Client: The target is an NlpC/P60 domain-containing protein from an unclassified Desulfotomaculum.

Target sequence: MQYKTGTNVDSIADLKKGDLVFFATDAPKPDITHVGIYIGAGRFIHAANKKEGTIISKLEEPKYLSAFRGGRRFL

Starting antibody Fv: VH: QVQLVQSGAEVKKTGSSVKVSCKASGYTITDMDSHWVRQAPGQALEWMGHFYLRPNYIKYNDKFKGRVTLTVDRSMSTAYMELSSLRSEDTAMYYCKTKYNGDVYWGQGTMVTVSS VL: DIVMTQSPDSLAVSLGERATINCKSSQSLLDREDGKNFLTWYQQKPGQPPKLLIYWASTRASGVPDRFSGSGSGTDFTLTISSLQAEDVAVYYCQNELDTVFTFGQGTKVEIK

Folding the sequences together gives this model.
């Protein structure tokens, strides 16, 4: 049996490097559609789309602010 | 159906504060973003700031130099904008706006009149 | 902050004629990740809150008549009313929604000539 050990990070101000960040970009559907890794200074790395591949984006971009569904920190 | 209803008109003296409420109905408050825009009589729309509730992210227009405070009461489904140290040039119509499910909804506006 | 500049400040157009409103941004509004321009057009009739017309520079909002169209990319954008109607008398605003500060243009008043 594998226990999951993680804490929710609800505010972007509380994110630390290595936290996962989750987005639901198909509102009103609640499904998580997008996941990134927080790398500090308001930035996260993620697989954006077929054209761009893996990129770094800013959490304070309005599209990510509106889609933000939380962060998760694992030990 | 999403609806934003703002508090009634206010008449204030210079140096005081005003707190405008914006009550949302017809959608899930946890996804609430609230945007505040004002318009002085005969003037352009002016963005004041916004509050994205889920990430707890607030951004203000620096023009207001810390005089604006945005808050949300989840239990009342209500966003608030408070403007302190009122000046006569703060006389304006104040609007709240939200984006929900791809659509944009505006409150009806709250007239704030500031006199000495 | 991204500065939004509209031209002209006011415009008088005969009924049934074309009205053209320009908006320039001080920085590109093109989002490389999405390929979309984060430029929004609002219509505001006297005594009413603003109404969304166009988002992503060229996408008509629900219920907006076909005579309204948006075009442009990067820093230069246009709102066109192909055949002006009496109910189109309003002030039109462009707005930047790309960065953290959602600046408006100064507005363009459209009147019947």
């Amino acid at each position: 049996m594998q226990y999951k050990t993680g804490t929710n990070v609800d505010s972007i101000a509380d994110l630390k490097k290595g936290d996962l960040v989750f987005f639901a970009t198909d509102a009103p559907k609640p499904d998580i559609t997008h996941v990134g890794i927080y790398i500090g200074a308001g930035r996260f790395i993620h697989a954006a789309n077929k054209k761009e591949g893996t990129i770094i984006s800013k959490l304070e971009e309005p599209k990510y602010l509106s889609a933000f569904r939380g962060g998760r920190r694992f030990l | 159906q999403v609806q934003l209803v703002q508090s009634g008109a206010e008449v204030k003296k210079t140096g005081s504060s005003v707190k405008v409420s914006c009550k949302a109905s017809g959608y899930t408050i946890t996804d609430m973003d609230s945007h505040w825009v004002r318009q002085a009589p005969g003037q352009a729309l002016e963005w004041m700031g916004h509050f994205y509730l889920r990430p707890n992210y607030i951004k203000y227009n620096d023009k207001f130099k810390g005089r604006v405070t945005l808050t949300v009461d989840r239990s009342m489904s209500t966003a608030y904008m408070e403007l302190s140290s009122l000046r006569s040039e703060d006389t304006a119509m104040y609007y709240c706006k939200t984006k929900y499910n791809g659509d944009v909804y505006w409150g009806q506006g709250t007239m704030v009149t500031v006199s000495s | 902050d991204i500065v939004m500049t509209q031209s002209p400040d006011s415009l008088a157009v005969s009924l049934g004629e074309r009205a053209t409103i320009n908006c320039k941004s001080s920085q590109s509004l093109l989002d490389r990740e999405d390929g979309k321009n984060f430029l929004t057009w609002y219509q505001q009739k006297p005594g009413q809150p603003p109404k969304l017309l166009i988002y992503w520079a060229s996408t008509r909002a629900s219920g907006v008549p076909d005579r309204f169209s948006g075009s442009g990319s990067g820093t230069d954008f246009t709102l066109t009313i192909s055949s002006l109607q009496a109910e189109d008398v309003a002030v039109y605003y462009c707005q930047n929604e790309l960065d953290t500060v959602f600046t408006f243009g100064q507005g363009t008043k459209v009147e019947i000539k």

Consultant: All the structures and binding outcomes here are predicted, not measured.

Client: Numbering each chain sequentially, what does VL Leu98→Arg in CDR-L3 do?

Consultant: Predicted affinity rises. The leucine only grazes target Pro62, whereas arginine forms a salt bridge with target Glu61. That pairing probably outweighs the loss of a hydrogen bond between VH Tyr57 and target Glu60. This variant becomes the template.

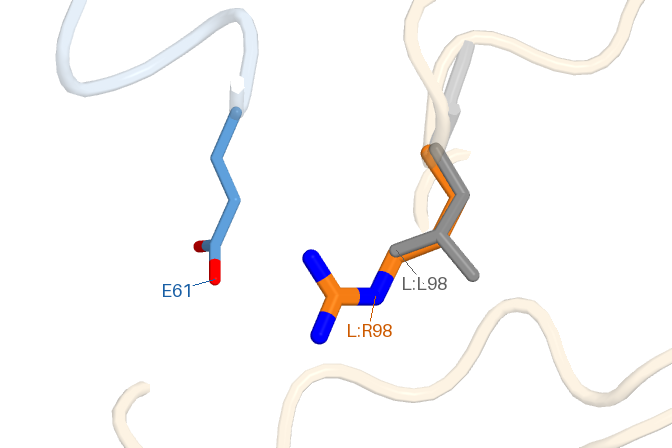
VL Leu98→Arg beside target Glu61, with the old side chain gray, the new one orange and target residues blue. Throughout, dashed lines are the polar contacts of just the one model drawn; the text counts only contacts that most of the models share.

Client: What about VH Pro55→Glu in CDR-H2, with VL Glu33→Lys and Phe38→His in CDR-L1?

Consultant: Predicted affinity falls sharply, with no reliable pose. In the template, VH Pro55 makes a backbone hydrogen bond with target Ile12, VL Glu33 pairs with target Lys63, and VL Phe38 brushes that lysine. Reversing the charge at VL 33 could cause repulsion, but no single mutation can be blamed.

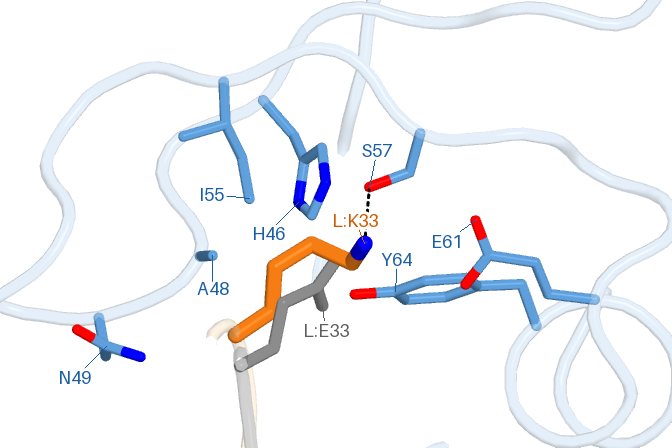
VL Glu33→Lys among target residues including Asn49, Ser57, Glu61 and Tyr64.

Client: And VL Thr100→Ser in CDR-L3?

Consultant: It raises predicted affinity and is carried forward. Threonine rests against target Glu60; serine keeps the hydroxyl, sheds a methyl and only skims target Glu60 and Pro62. The contacts don't explain the gain.

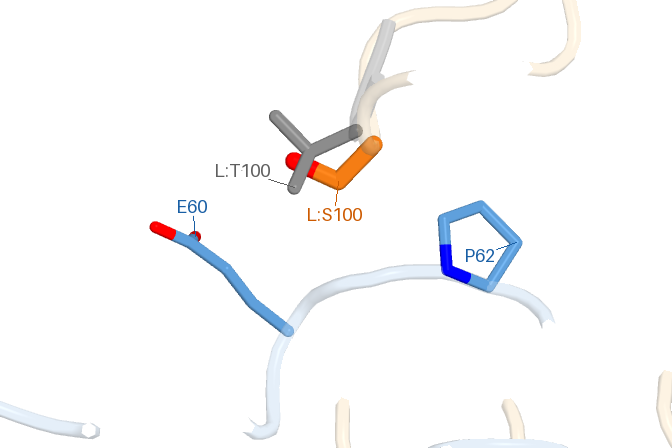
VL Thr100→Ser near target Glu60 and Pro62.

Client: How does VL Asp34→Tyr in CDR-L1 fare?

Consultant: Predicted affinity falls, so aspartate stays. Tyrosine lies against target Thr25, Lys63 and Tyr64 and hydrogen-bonds to the Lys63 backbone, but gives up aspartate's salt bridge to that lysine. The bridge from VL Arg98 to target Glu61 also disappears. Extra packing apparently cannot replace these charge pairs.

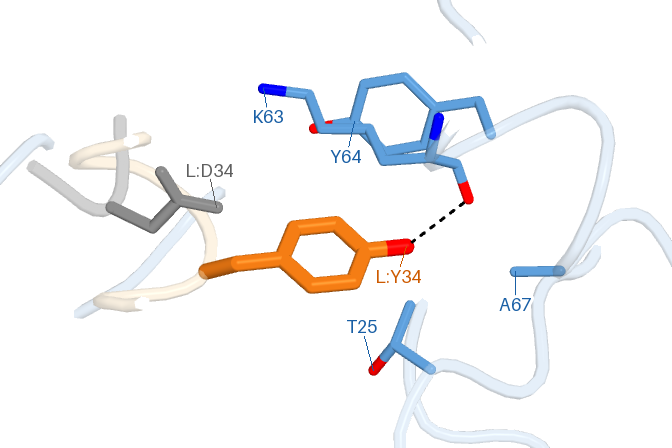
VL Asp34→Tyr with target Thr25, Lys63, Tyr64 and Ala67.

Client: What happens with VL Phe38→Tyr?

Consultant: Predicted affinity holds about level, and the template is unchanged. Phenylalanine leans on target Lys63, while tyrosine makes lighter contact, with no evident partner for its hydroxyl.

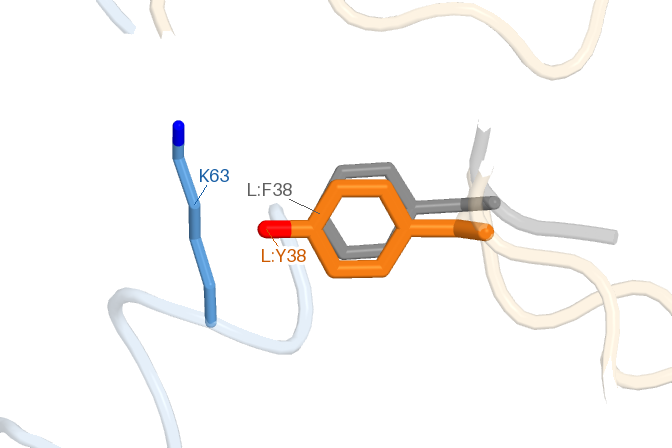
VL Phe38→Tyr next to target Lys63.

Client: And VH Arg54→Phe in CDR-H2?

Consultant: Predicted affinity falls steeply, and no dependable complex emerges. The template's arginine lies along target Phe68 and Arg69 and hydrogen-bonds to the Arg69 backbone, despite the neighbouring positive charge. A phenyl ring cannot make that bond, which may be why it fares poorly.

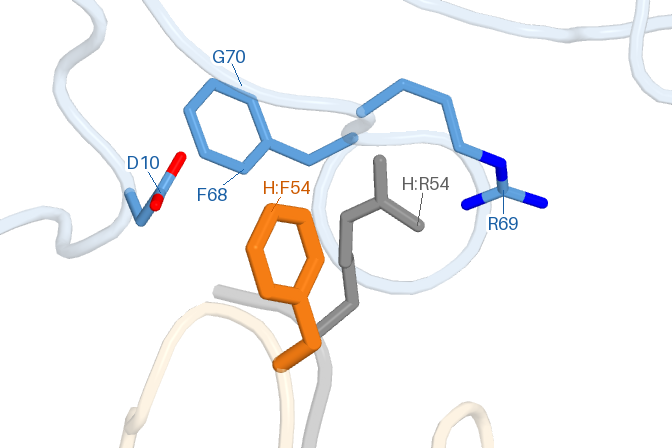
VH Arg54→Phe with target Asp10, Phe68, Arg69 and Gly70.

Client: What does VL Asp34→Gln give?

Consultant: A large fall in predicted affinity. Neutral glutamine loses the salt bridge to target Lys63 and only brushes that residue and target Thr25. A new bridge from VH Arg54 to target Asp10 doesn't compensate. Together with the tyrosine variant, this suggests VL 34 needs its negative charge.

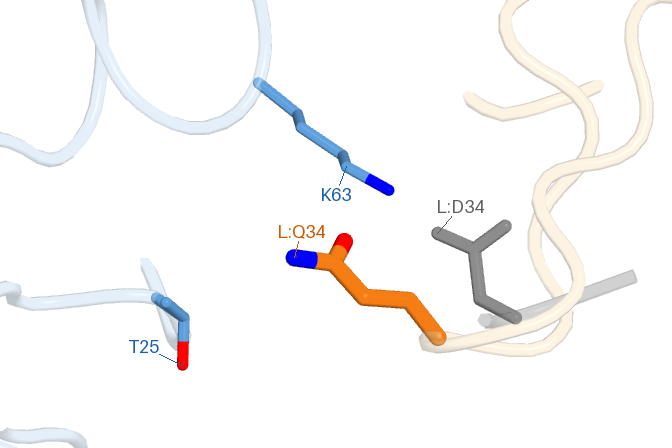
VL Asp34→Gln near target Thr25 and Lys63.

Client: What about VH Arg54→Glu?

Consultant: Predicted affinity falls a long way, leaving the pose uncertain. Glutamate might seem a natural partner for target Arg69, but it is shorter than arginine and cannot donate a hydrogen bond to the backbone. Reach and hydrogen bonding seem to matter more here than opposite charges.

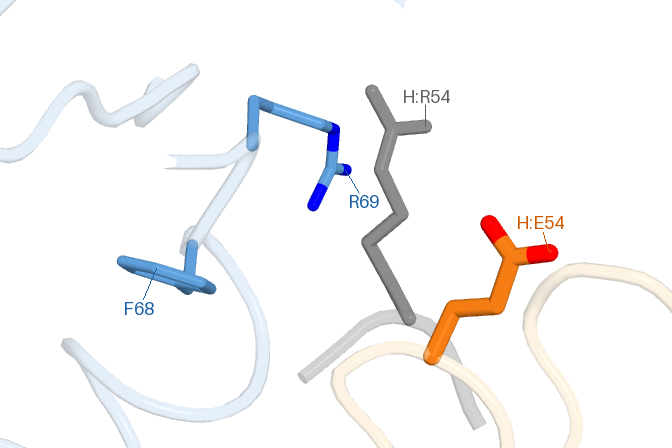
VH Arg54→Glu beside target Phe68 and Arg69.

Client: And VH Pro55→Ile?

Consultant: Predicted affinity falls heavily. Proline nestles against target Ile12, Leu65 and Phe68, with its backbone hydrogen-bonded to Ile12. Isoleucine keeps only the Leu65 contact, and new backbone-directed bonds from VH Arg54 don't make up for it. Proline's ring may hold the loop in a shape that fits this hydrophobic patch.

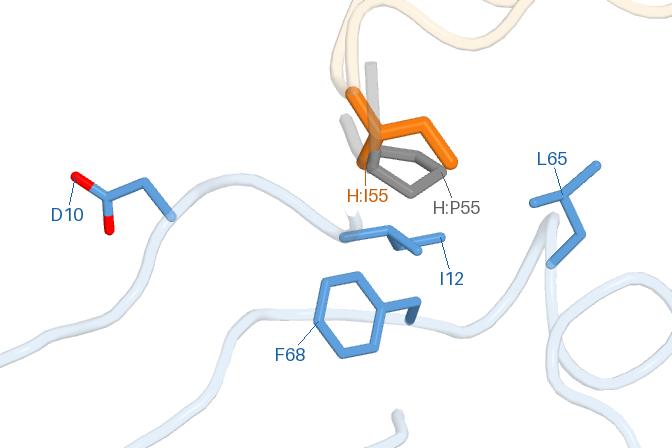
VH Pro55→Ile with target Asp10, Ile12, Leu65 and Phe68.

Client: What comes of VH Asn56→Thr, next along the loop?

Consultant: Predicted affinity falls drastically, with no trustworthy pose. Asparagine hardly meets target Ser11, so contacts don't account for this. It may support a backbone turn that branched threonine adopts poorly.

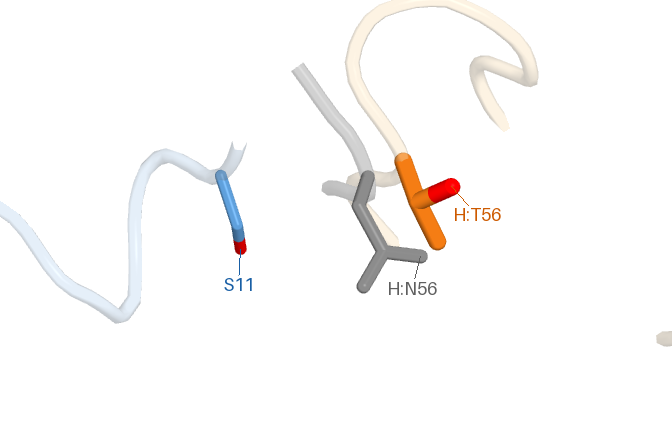
VH Asn56→Thr near target Ser11.

Client: How about VH Arg54→Tyr with VL Glu97→Val and Arg98→Met?

Consultant: The fall in predicted affinity is large, and the model cannot place the antibody with confidence. The variant removes both arginines, which hold the target's Arg69 backbone and Glu61, while VL Glu97 only grazes target Pro62. The result fits the other VH 54 substitutions, though these mutations can't be separated.

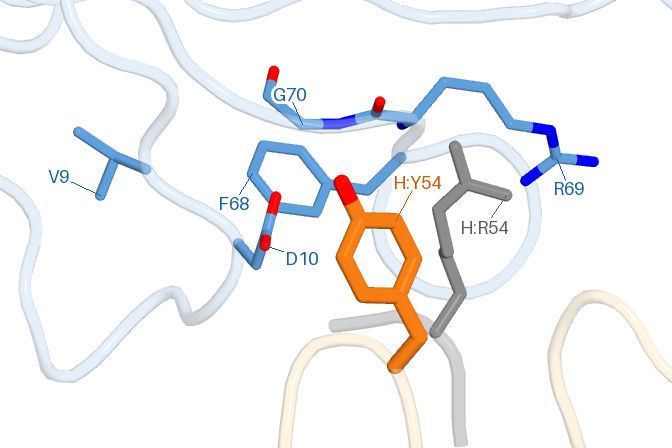
VH Arg54→Tyr among target Val9, Asp10, Phe68, Arg69 and Gly70.

Client: And VH Asp33→Glu in CDR-H1, together with VH Leu53→Val and VL Phe102→Pro?

Consultant: Predicted affinity rises, making this the template. At VH 33, aspartate has no lasting contact, whereas the longer glutamate hydrogen-bonds to target Ser66. Neither residue at VH 53 steadily touches the target, and proline at VL 102 gives up phenylalanine's packing against target Pro62. The new bond is a plausible contributor, but the gain belongs to the set.

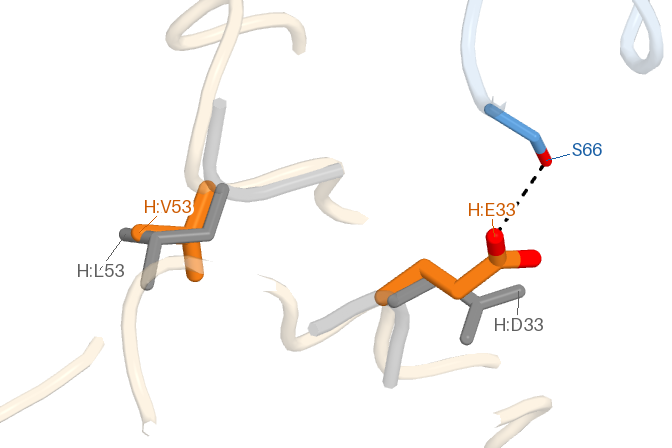
VH Asp33→Glu and Leu53→Val, shown with target Ser66.

Client: What about VL Gly35→Gln, Phe38→Tyr and Asp99→Thr together?

Consultant: Predicted affinity is essentially unchanged, so none is adopted. Glutamine adds a faint contact with target Glu52, either ring at VL 38 rests on target Lys63, and either residue at VL 99 just grazes target Pro62.

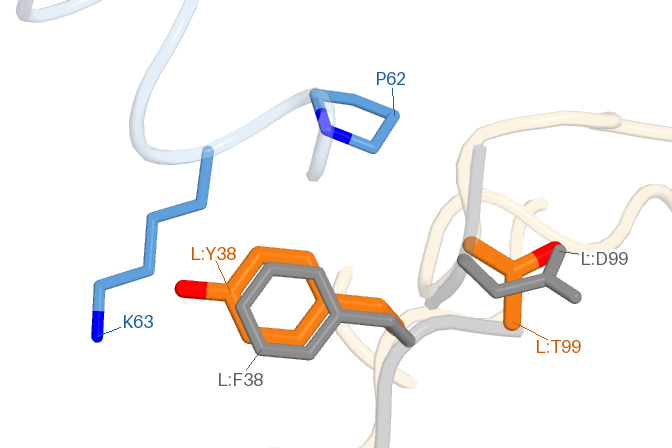
VL Phe38→Tyr and Asp99→Thr with target Pro62 and Lys63.

Client: And VH Glu33→Ile?

Consultant: Here predicted affinity falls, and glutamate is kept. Isoleucine cannot hydrogen-bond to target Ser66 and scarcely reaches it. That supports a useful role for the bond, without showing how much of the earlier gain it supplied.

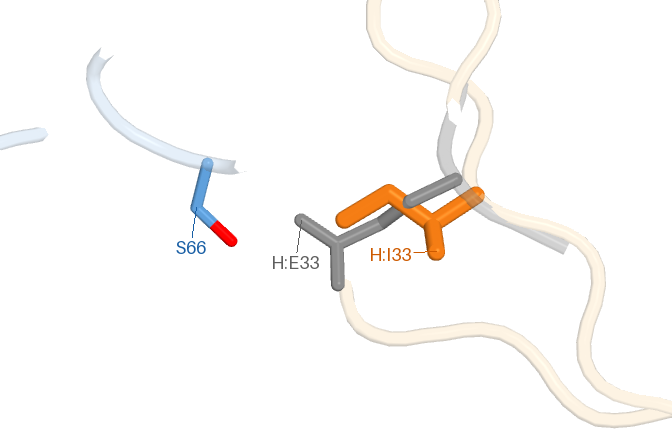
VH Glu33→Ile beside target Ser66.

Client: What does VL Asp99→Thr do alone?

Consultant: Predicted affinity stays about the same, and the template stands. Both side chains only skim target Pro62, so this charge appears dispensable.

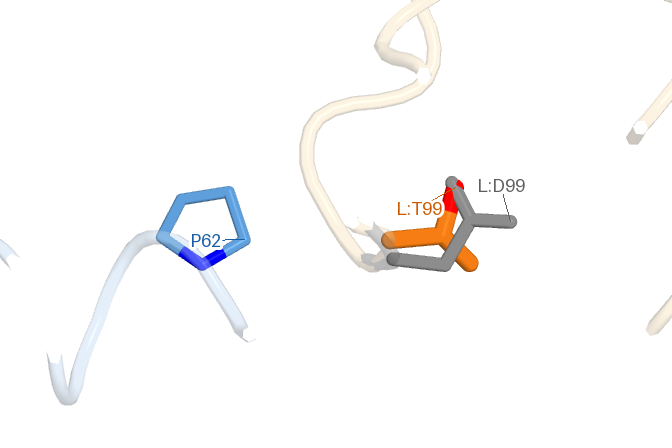
VL Asp99→Thr near target Pro62.

Client: And VH Pro55→Thr?

Consultant: Predicted affinity falls markedly. Threonine still sits against target Ile12 and Phe68, and VH Lys59 gains a salt bridge with target Glu60, but the backbone hydrogen bond to Ile12 is gone. Isoleucine loses it too, which points to loop geometry as proline's contribution.

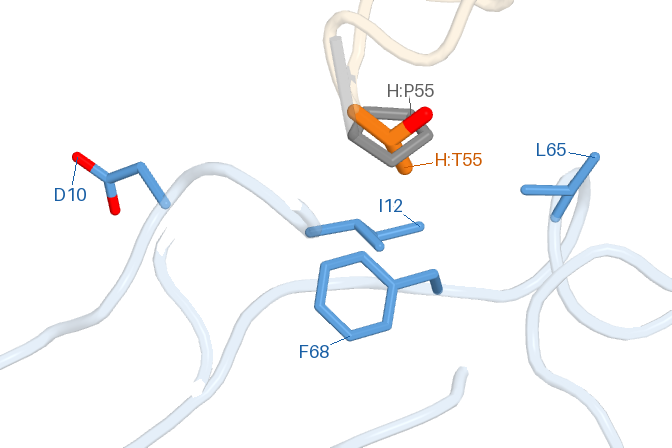
VH Pro55→Thr with target Asp10, Ile12, Leu65 and Phe68.

Client: Which design comes out best overall?

Consultant: The one carrying VH Asp33→Glu and Leu53→Val with VL Leu98→Arg, Thr100→Ser and Phe102→Pro. Its predicted affinity is far above the starting design's, and its interface is modelled with confidence.

Final sequence: VH: QVQLVQSGAEVKKTGSSVKVSCKASGYTITDMESHWVRQAPGQALEWMGHFYVRPNYIKYNDKFKGRVTLTVDRSMSTAYMELSSLRSEDTAMYYCKTKYNGDVYWGQGTMVTVSS VL: DIVMTQSPDSLAVSLGERATINCKSSQSLLDREDGKNFLTWYQQKPGQPPKLLIYWASTRASGVPDRFSGSGSGTDFTLTISSLQAEDVAVYYCQNERDSVPTFGQGTKVEIK

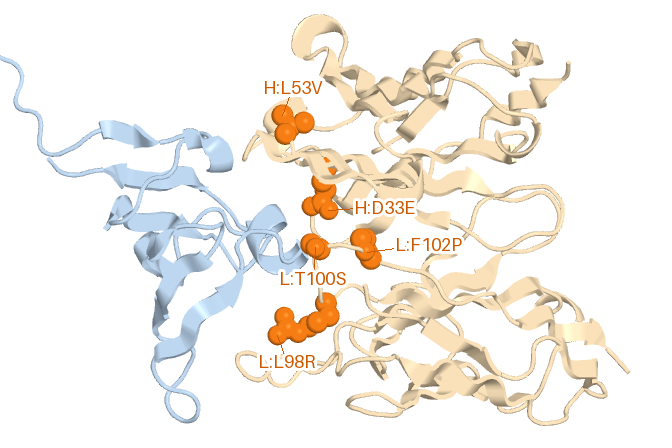
The whole final complex, with the target pale blue, the binder pale orange and side chains that differ from the start as orange spheres.

Client: So what does this target want from a binder?

Consultant: The predictions favor a precisely shaped CDR-H2 over the target's Ile12, Leu65, Phe68 and Arg69. That means long, hydrogen-bond-donating arginine at VH 54, proline at 55 and asparagine at 56. VH Tyr52 and Tyr57, never varied here, add aromatic packing on target Leu65, and VH 33 favors a polar side chain long enough to reach target Ser66.

In VL, they favor charge pairing: Asp31, Glu33 and Asp34 around target Lys63, Arg32 against target Glu52, and Arg98 against target Glu61. Small, polar serine suits VL 100, where it hydrogen-bonds to target Glu60 in the final model. VL 38 accepts phenylalanine or tyrosine, and VL 99 aspartate or threonine.

They argue against neutralizing VL Asp34, making VH 33 hydrophobic, or replacing VH 54 to 56, even where a nearby target charge or hydrophobic patch seems to invite it.